Interviewer: The starting design is a nanobody against the protein component of ribonuclease P.

Target sequence: MSTQKQQNTPNFKFPTKEKLKSRKLIGELFADGKSVSSYPVKLIYLPCSLQNTPLKVGVSVPKRNFKSAVDRNRIKRLLREGYRLNKHVIFNNIDKDFALLFLYLGKKMPDYAEIEKSVAEVLAKFYKKVNNEERI

Starting design: EVQLVESGGGLVQPGRSLTLSCAASGFISDFSGLGWYRQAPGKQRELVAAILGDMIYYADSVKGRFTISRDNAKNSIYLQMNSLRPEDTALYYCARYRYNDNKSTTVWGQGTQVTVSS

A model of the two together, with the target as the first chain:
Amino acid sequence: MSTQKQQNTPNFKFPTKEKLKSRKLIGELFADGKSVSSYPVKLIYLPCSLQNTPLKVGVSVPKRNFKSAVDRNRIKRLLREGYRLNKHVIFNNIDKDFALLFLYLGKKMPDYAEIEKSVAEVLAKFYKKVNNEERI
Amino acid sequence: EVQLVESGGGLVQPGRSLTLSCAASGFISDFSGLGWYRQAPGKQRELVAAILGDMIYYADSVKGRFTISRDNAKNSIYLQMNSLRPEDTALYYCARYRYNDNKSTTVWGQGTQVTVSS
């Protein structure tokens, strides 16, 4: 009998099922979320119950420093790309499901290298918090 | 400590409009979440609309009728309520969410009454 081999190939996709769109879940995230930060990125997170994915992910860019929707959408694309390419570190390695929101804190247009570094850093901080070895 | 003061409530007929305002006593960072809740008699408080960065949330019951907005210069948020219905009758609260490392806190206003009745 052949053993079904689950290829642990890095998942770099950001499909619709991982996008944070639930009104109820967004409201709960705003009210009860916790955060970790690595400037210029903040990650707000909330444990929840999801049926077909461990993560639902959104992105946000405040209008104060970026009045152009084109510029905000470019930053959002950079945040999503940073998540897509780093999600494998956490996606199959967490015990609970989470809603995640990446918030851009910077005042200047970032390049991808800056965003990717900060996204990787906040994902690492998030992973430490939710796999919770703090009680020593 | 920031305090929030709501205003603009009142008695209106169905189909009319009101604008609620929420003034903060201190600086509100763009990185804080801001929201409007409402509580009708005998019901749980429910989130009506919220804004964090450029992400905006509306409850299904108000989508297309209510608009949340933020004026950073005036340190205020607003709720434009159009096409009001009797079921929108409630005490409306402004709320601010702050996300410090591993801690979230919510500050509430005292509320402003909206009554939709003929």

How does it sit?

Designer: All structures and binding outcomes here are computer predictions, not measurements. The binder's CDR2 loop lays L52 and M55 against target F30 and L101, while its D54 pairs with target R72 and K76. In CDR1, binder D30 forms a salt bridge with target R64. CDR3 reaches the target stretch from F30 to S35, where a helix gives way to a strand.

Interviewer: The first trial is K103G, at a CDR3 lysine with no lasting target contact. Would it help or hurt the interaction?

Designer: Help, according to the prediction, so it enters the working design. The glycine grazes target G33 and K34. Binder N100 gains a backbone hydrogen bond with target S35, while binder S104 loses its side-chain bond to target G33. Glycine's flexibility may let the loop settle along the strand.

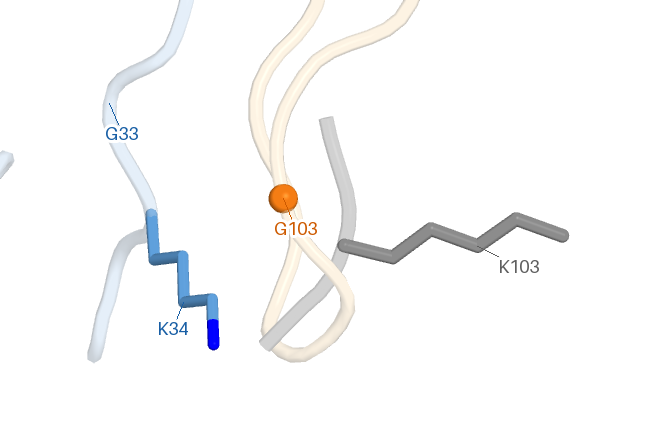
K103G beside target G33 and K34, with the old side chain gray, the new one orange and target residues blue. Only one of the repeated predictions is pictured each time, with dashes for its possible hydrogen bonds; only those that persist from model to model count as bonds in the text.

Interviewer: Binder S104 now hydrogen-bonds to the backbone of target A31 and G33. Does S104T sacrifice binding strength?

Designer: No, predicted strength improves, and the edit is kept. Threonine rests against target A31 and D32 and bonds to the backbone of target G33, though binder M55 loses contact with target I26. The extra methyl group probably adds a little packing while the hydroxyl remains available.

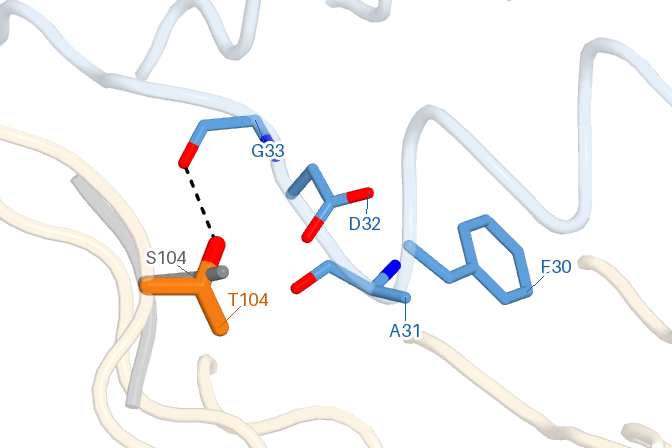
S104T with target F30, A31, D32 and G33.

Interviewer: Y97, in CDR3, lies against target F30 and A31. Would you expect Y97I to help this binder engage the target?

Designer: Yes, it should help, and it carries forward. Isoleucine only brushes target F30, but binder L52, M55 and Y57 gain contacts with target I44, I26 and F30, respectively. Binder F31 lets go of target P62, and binder T104 of target A31 and G33. Removing the bulky ring may let CDR2 seat more closely.

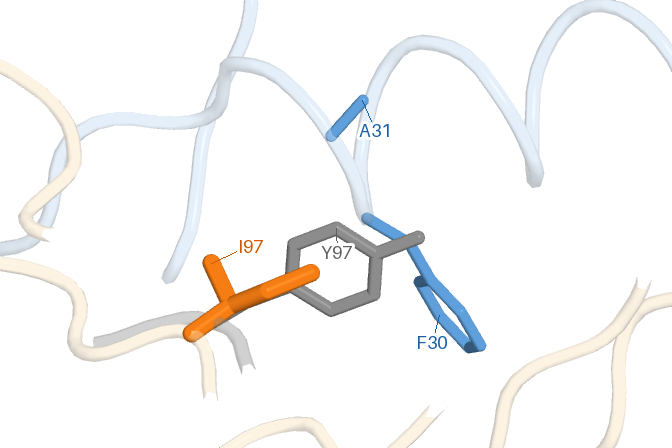
Y97I with target F30 and A31.

Interviewer: In CDR1, F27 just reaches target R64. Would F27Y help or hurt?

Designer: Neither, really, in the model. Tyrosine makes fuller contact with target R64, but that brings no evident advantage, and the working design keeps phenylalanine.

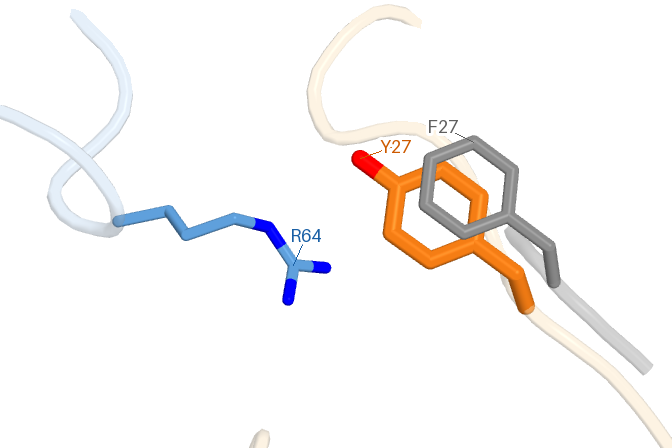
F27Y beside target R64.

Interviewer: Binder N100, in CDR3, pairs backbone to backbone with target S35. Does N100Y sacrifice binding strength?

Designer: No, predicted strength is preserved. The bond persists, and binder D101 gains contact with target K129. A main-chain interaction plausibly cares little which side chain is attached. Asparagine stays.

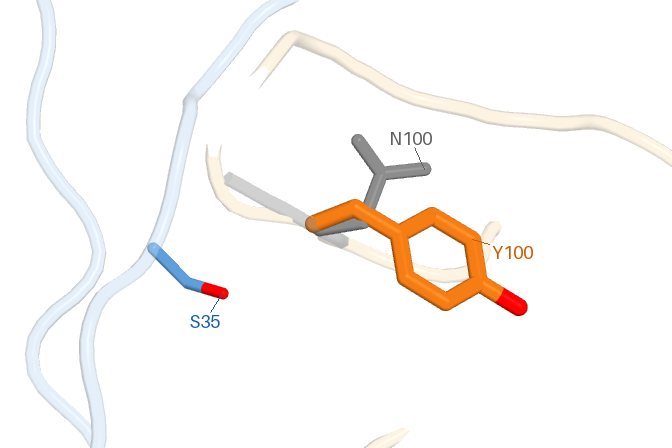
N100Y beside target S35.

Interviewer: Binder T104 currently rests on target D32. Would you expect T104Y to aid engagement?

Designer: No, it should hinder engagement, so threonine remains. Tyrosine keeps that contact and adds a hydrogen bond to target D32. However, target F30 trades its contacts with binder M55 and Y57 for binder L47 and I97. The large ring may shift the binder enough to outweigh its new bond.

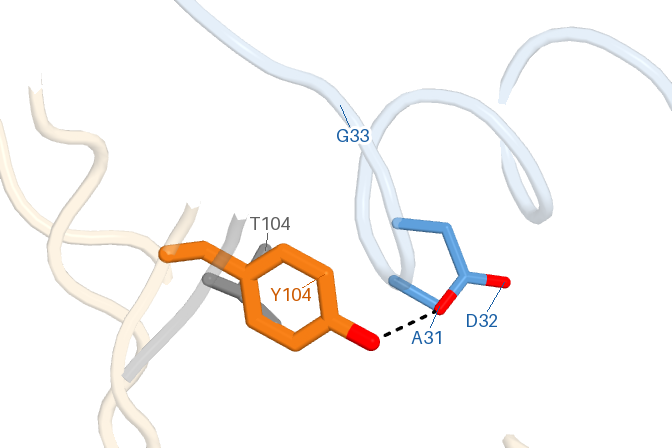
T104Y with target A31, D32 and G33.

Interviewer: Binder G103 skims target G33 and K34. Would G103A help or hurt the interaction?

Designer: Hurt, the model predicts, and glycine is retained. Alanine makes no consistent contact, although binder D101 and T104 gain hydrogen bonds to target K129 and G33, respectively. With both lysine and alanine trailing glycine, the loop may need a backbone shape that side chains make less comfortable.

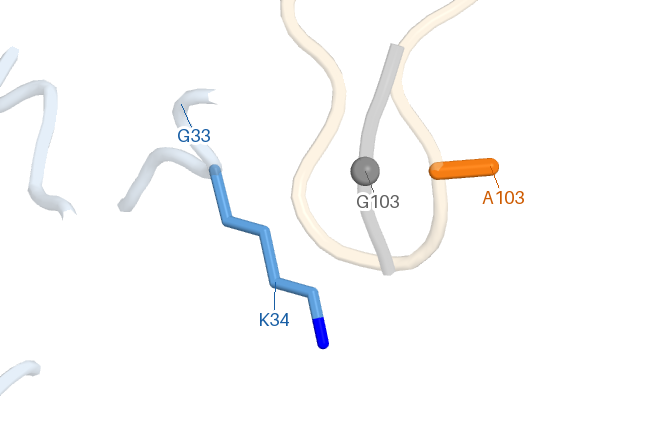
G103A beside target G33 and K34.

Interviewer: D54, in CDR2, hydrogen-bonds with target S60 and V61, lies against target V61, K63 and R72, and forms salt bridges with target R72 and K76. Does D54N sacrifice binding strength?

Designer: Yes, a great deal of predicted strength is lost, and the edit is dropped. Asparagine preserves the hydrogen bonds but loses the salt bridges and the packing. Since the two side chains are nearly the same size, the negative charge is probably what this basic patch rewards.

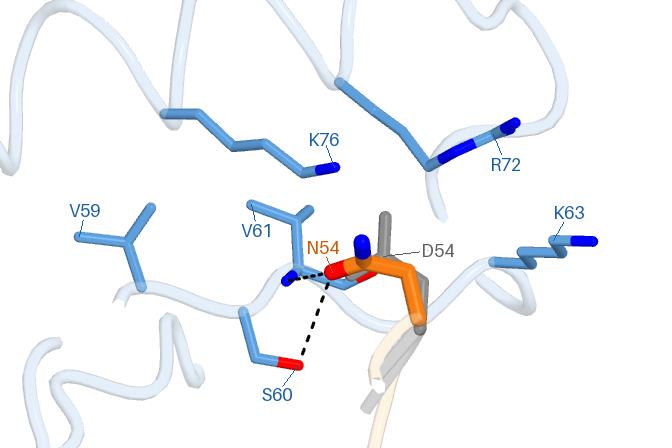
D54N with target V59, S60, V61, K63, R72 and K76.

Interviewer: F31, in CDR1, leans on target L105. Would you expect F31Y to help the binder engage?

Designer: No, modelled engagement seems unaffected. Tyrosine keeps target L105 and also reaches target K42, but simply touching that lysine appears to add little. The working design is unchanged.

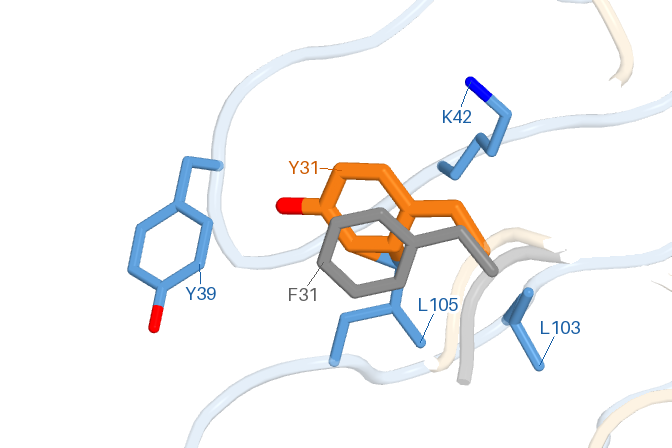
F31Y with target Y39, K42, L103 and L105.

Interviewer: Y57, in CDR2, covers R23, I26, G27 and F30 on a target helix. Would Y57G help or hurt?

Designer: Neither, really, by prediction, and tyrosine stays. Glycine scarcely reaches those residues. Binder M55 picks up target L20 and S60, and binder L47 meets target A31, while binder L52 and D54 give up some contacts. That rearrangement may compensate for the missing ring.

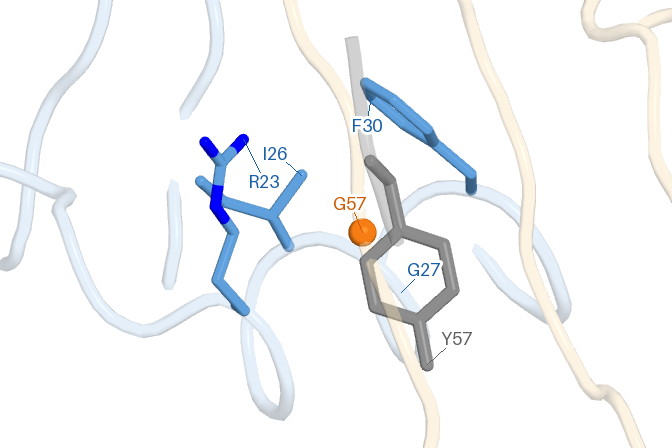
Y57G with target R23, I26, G27 and F30.

Interviewer: Y57R replaces the same tyrosine on that helix. Does it cost binding strength?

Designer: Yes, predicted binding is far worse, and the edit is discarded. The model cannot place this variant reliably, so there are no contacts to interpret. Repulsion from target R23 is a possible cause. Losing the ring seems insufficient, since glycine is tolerated.

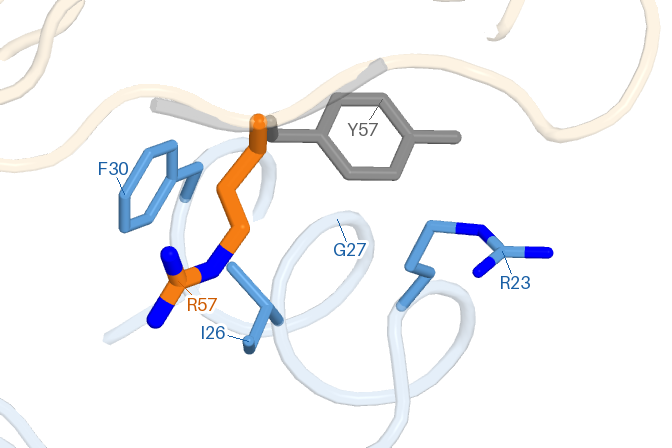
Y57R laid onto the earlier design's pose, with target R23, I26, G27 and F30.

Interviewer: Binder F31 still sits against target L105. Would you expect F31D to help engagement?

Designer: Yes, it should help, and it joins the working design. Aspartate maintains contact with target L105 and forms a salt bridge with target K42. Tyrosine reaches the same lysine without benefit, which suggests that the gain comes from pairing charges.

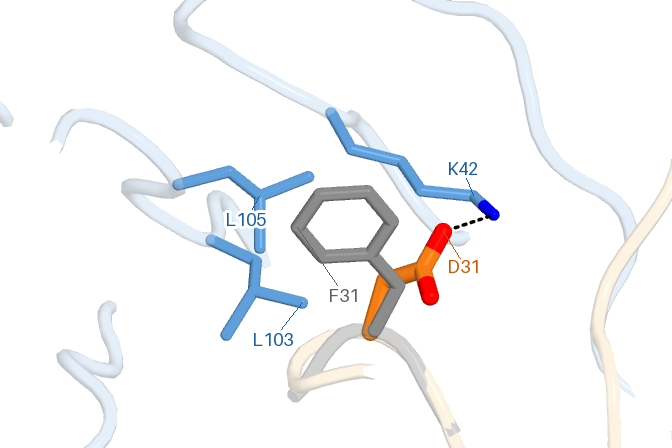
F31D with target K42, L103 and L105.

Interviewer: D101, in CDR3, has a salt bridge with target K129. Would D101E help or hurt?

Designer: Neither, as computed, so aspartate remains. The longer glutamate loses the bridge and only brushes target K34, S35, Y45 and K129. That particular charge pair probably contributes little.

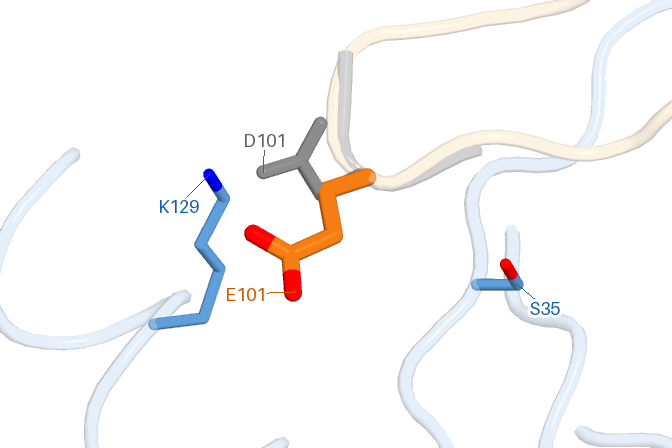
D101E with target S35 and K129.

Interviewer: Binder Y57 continues to cover target R23, I26, G27 and F30. Does Y57D sacrifice binding strength?

Designer: No, modelled strength holds, though the edit is not adopted. Aspartate contacts target R23 and I26, while target F30 exchanges binder L52 and M55 for framework residues Y37 and L47. Tolerance of an acid fits the idea that arginine's problem is its positive charge.

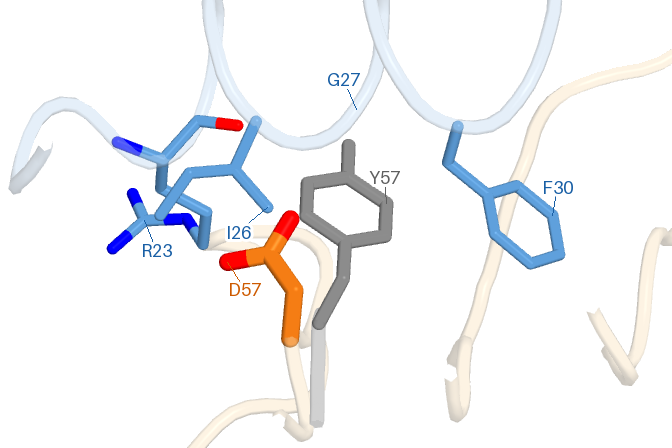
Y57D with target R23, I26, G27 and F30.

Interviewer: N102, in CDR3, lightly touches target K34 and K129. Would you expect N102Y to help the binder engage?

Designer: No, predicted engagement is much the same, and asparagine is kept. Even the large tyrosine merely grazes target K34, so this position likely lies at the fringe of the interface.

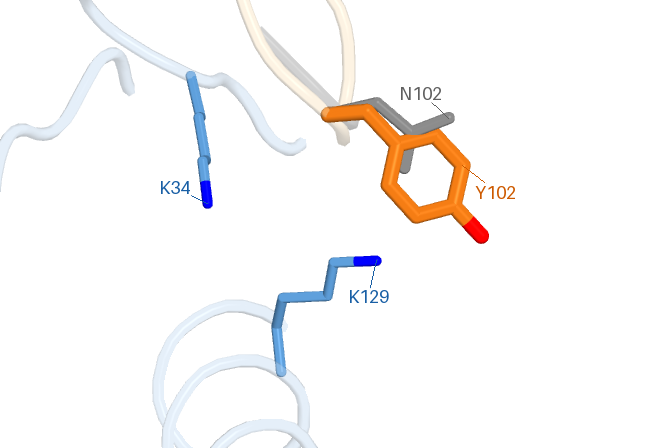
N102Y with target K34 and K129.

Interviewer: Binder I97 has only glancing contact with target F30. Would I97V help or hurt?

Designer: Neither, really, in the prediction. Valine and binder Y37 and L47 settle against target F30, while binder L52 leaves it and binder D54 loses some contacts. Either compact, branched side chain seems to suit the space. Isoleucine stays.

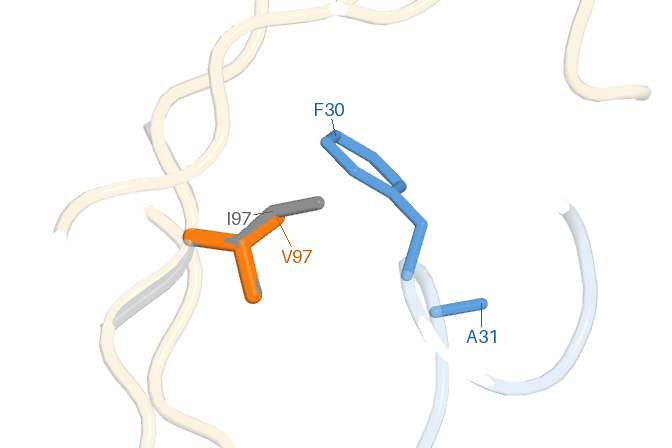
I97V with target F30 and A31.

Interviewer: Binder D54 retains its hydrogen bonds to target S60 and V61 and its salt bridges to target R72 and K76. Does D54F sacrifice binding strength?

Designer: Yes, predicted strength falls, so aspartate stays. Phenylalanine lies against target K63 and R72 and keeps a backbone bond to target S60, but the salt bridges and its other hydrogen bonds disappear. Binder L52 and M55 also lose contacts. Ring packing may partly offset the missing charge, which could explain why asparagine fares worse still.

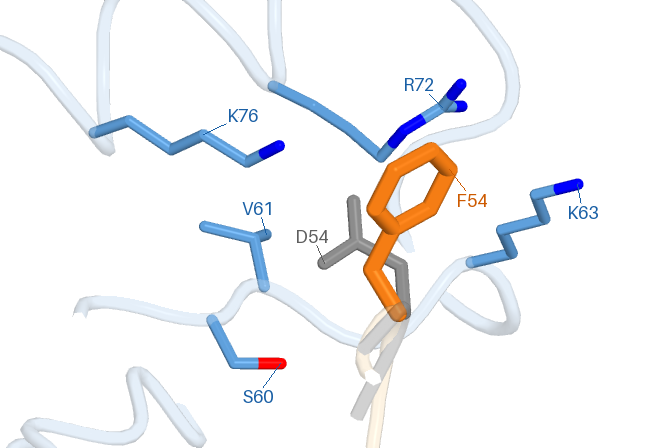
D54F with target S60, V61, K63, R72 and K76.

Interviewer: Which design comes out best overall?

Designer: The one carrying F31D+Y97I+K103G+S104T. Its predicted binding is far better than the starting design's, and its interface is modelled with confidence.

Final design: EVQLVESGGGLVQPGRSLTLSCAASGFISDDSGLGWYRQAPGKQRELVAAILGDMIYYADSVKGRFTISRDNAKNSIYLQMNSLRPEDTALYYCARIRYNDNGTTTVWGQGTQVTVSS

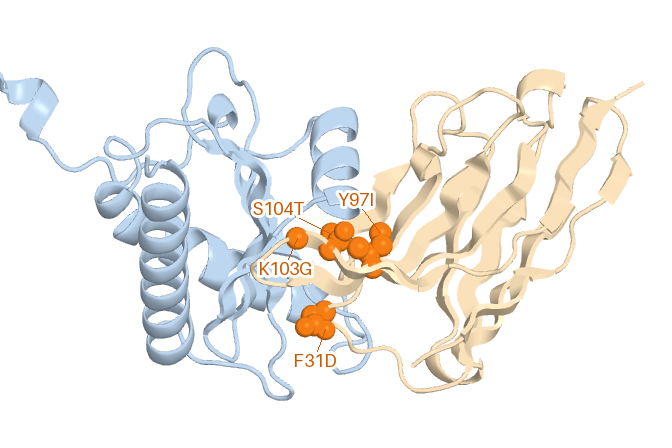
The whole final complex, with the target pale blue, the binder pale orange and the side chains changed by F31D+Y97I+K103G+S104T as orange spheres.

Interviewer: What does this target want from a binder?

Designer: The predictions favor well-placed acids around a hydrophobic center. Binder D54, facing target R72 and K76, is the clearest requirement, and binder D31 adds a useful pairing with target K42. Binder L52, M55 and Y99 cover the patch formed by target F30, I44 and L101, although no edit tests them directly.

In CDR3, they favor compact residues: isoleucine or valine at 97, glycine at 103 and threonine at 104, with the backbone at 100 paired to target S35. Binder positions 27, 100, 101 and 102 accept the alternatives tried without benefit.

They argue against removing the binder's charge at 54, placing arginine at 57, putting a side chain at 103, or using tyrosine at 97 or 104. Extra contact alone often leaves predicted binding unchanged, while a suitably placed charge or more room for the loops to settle appears to improve it.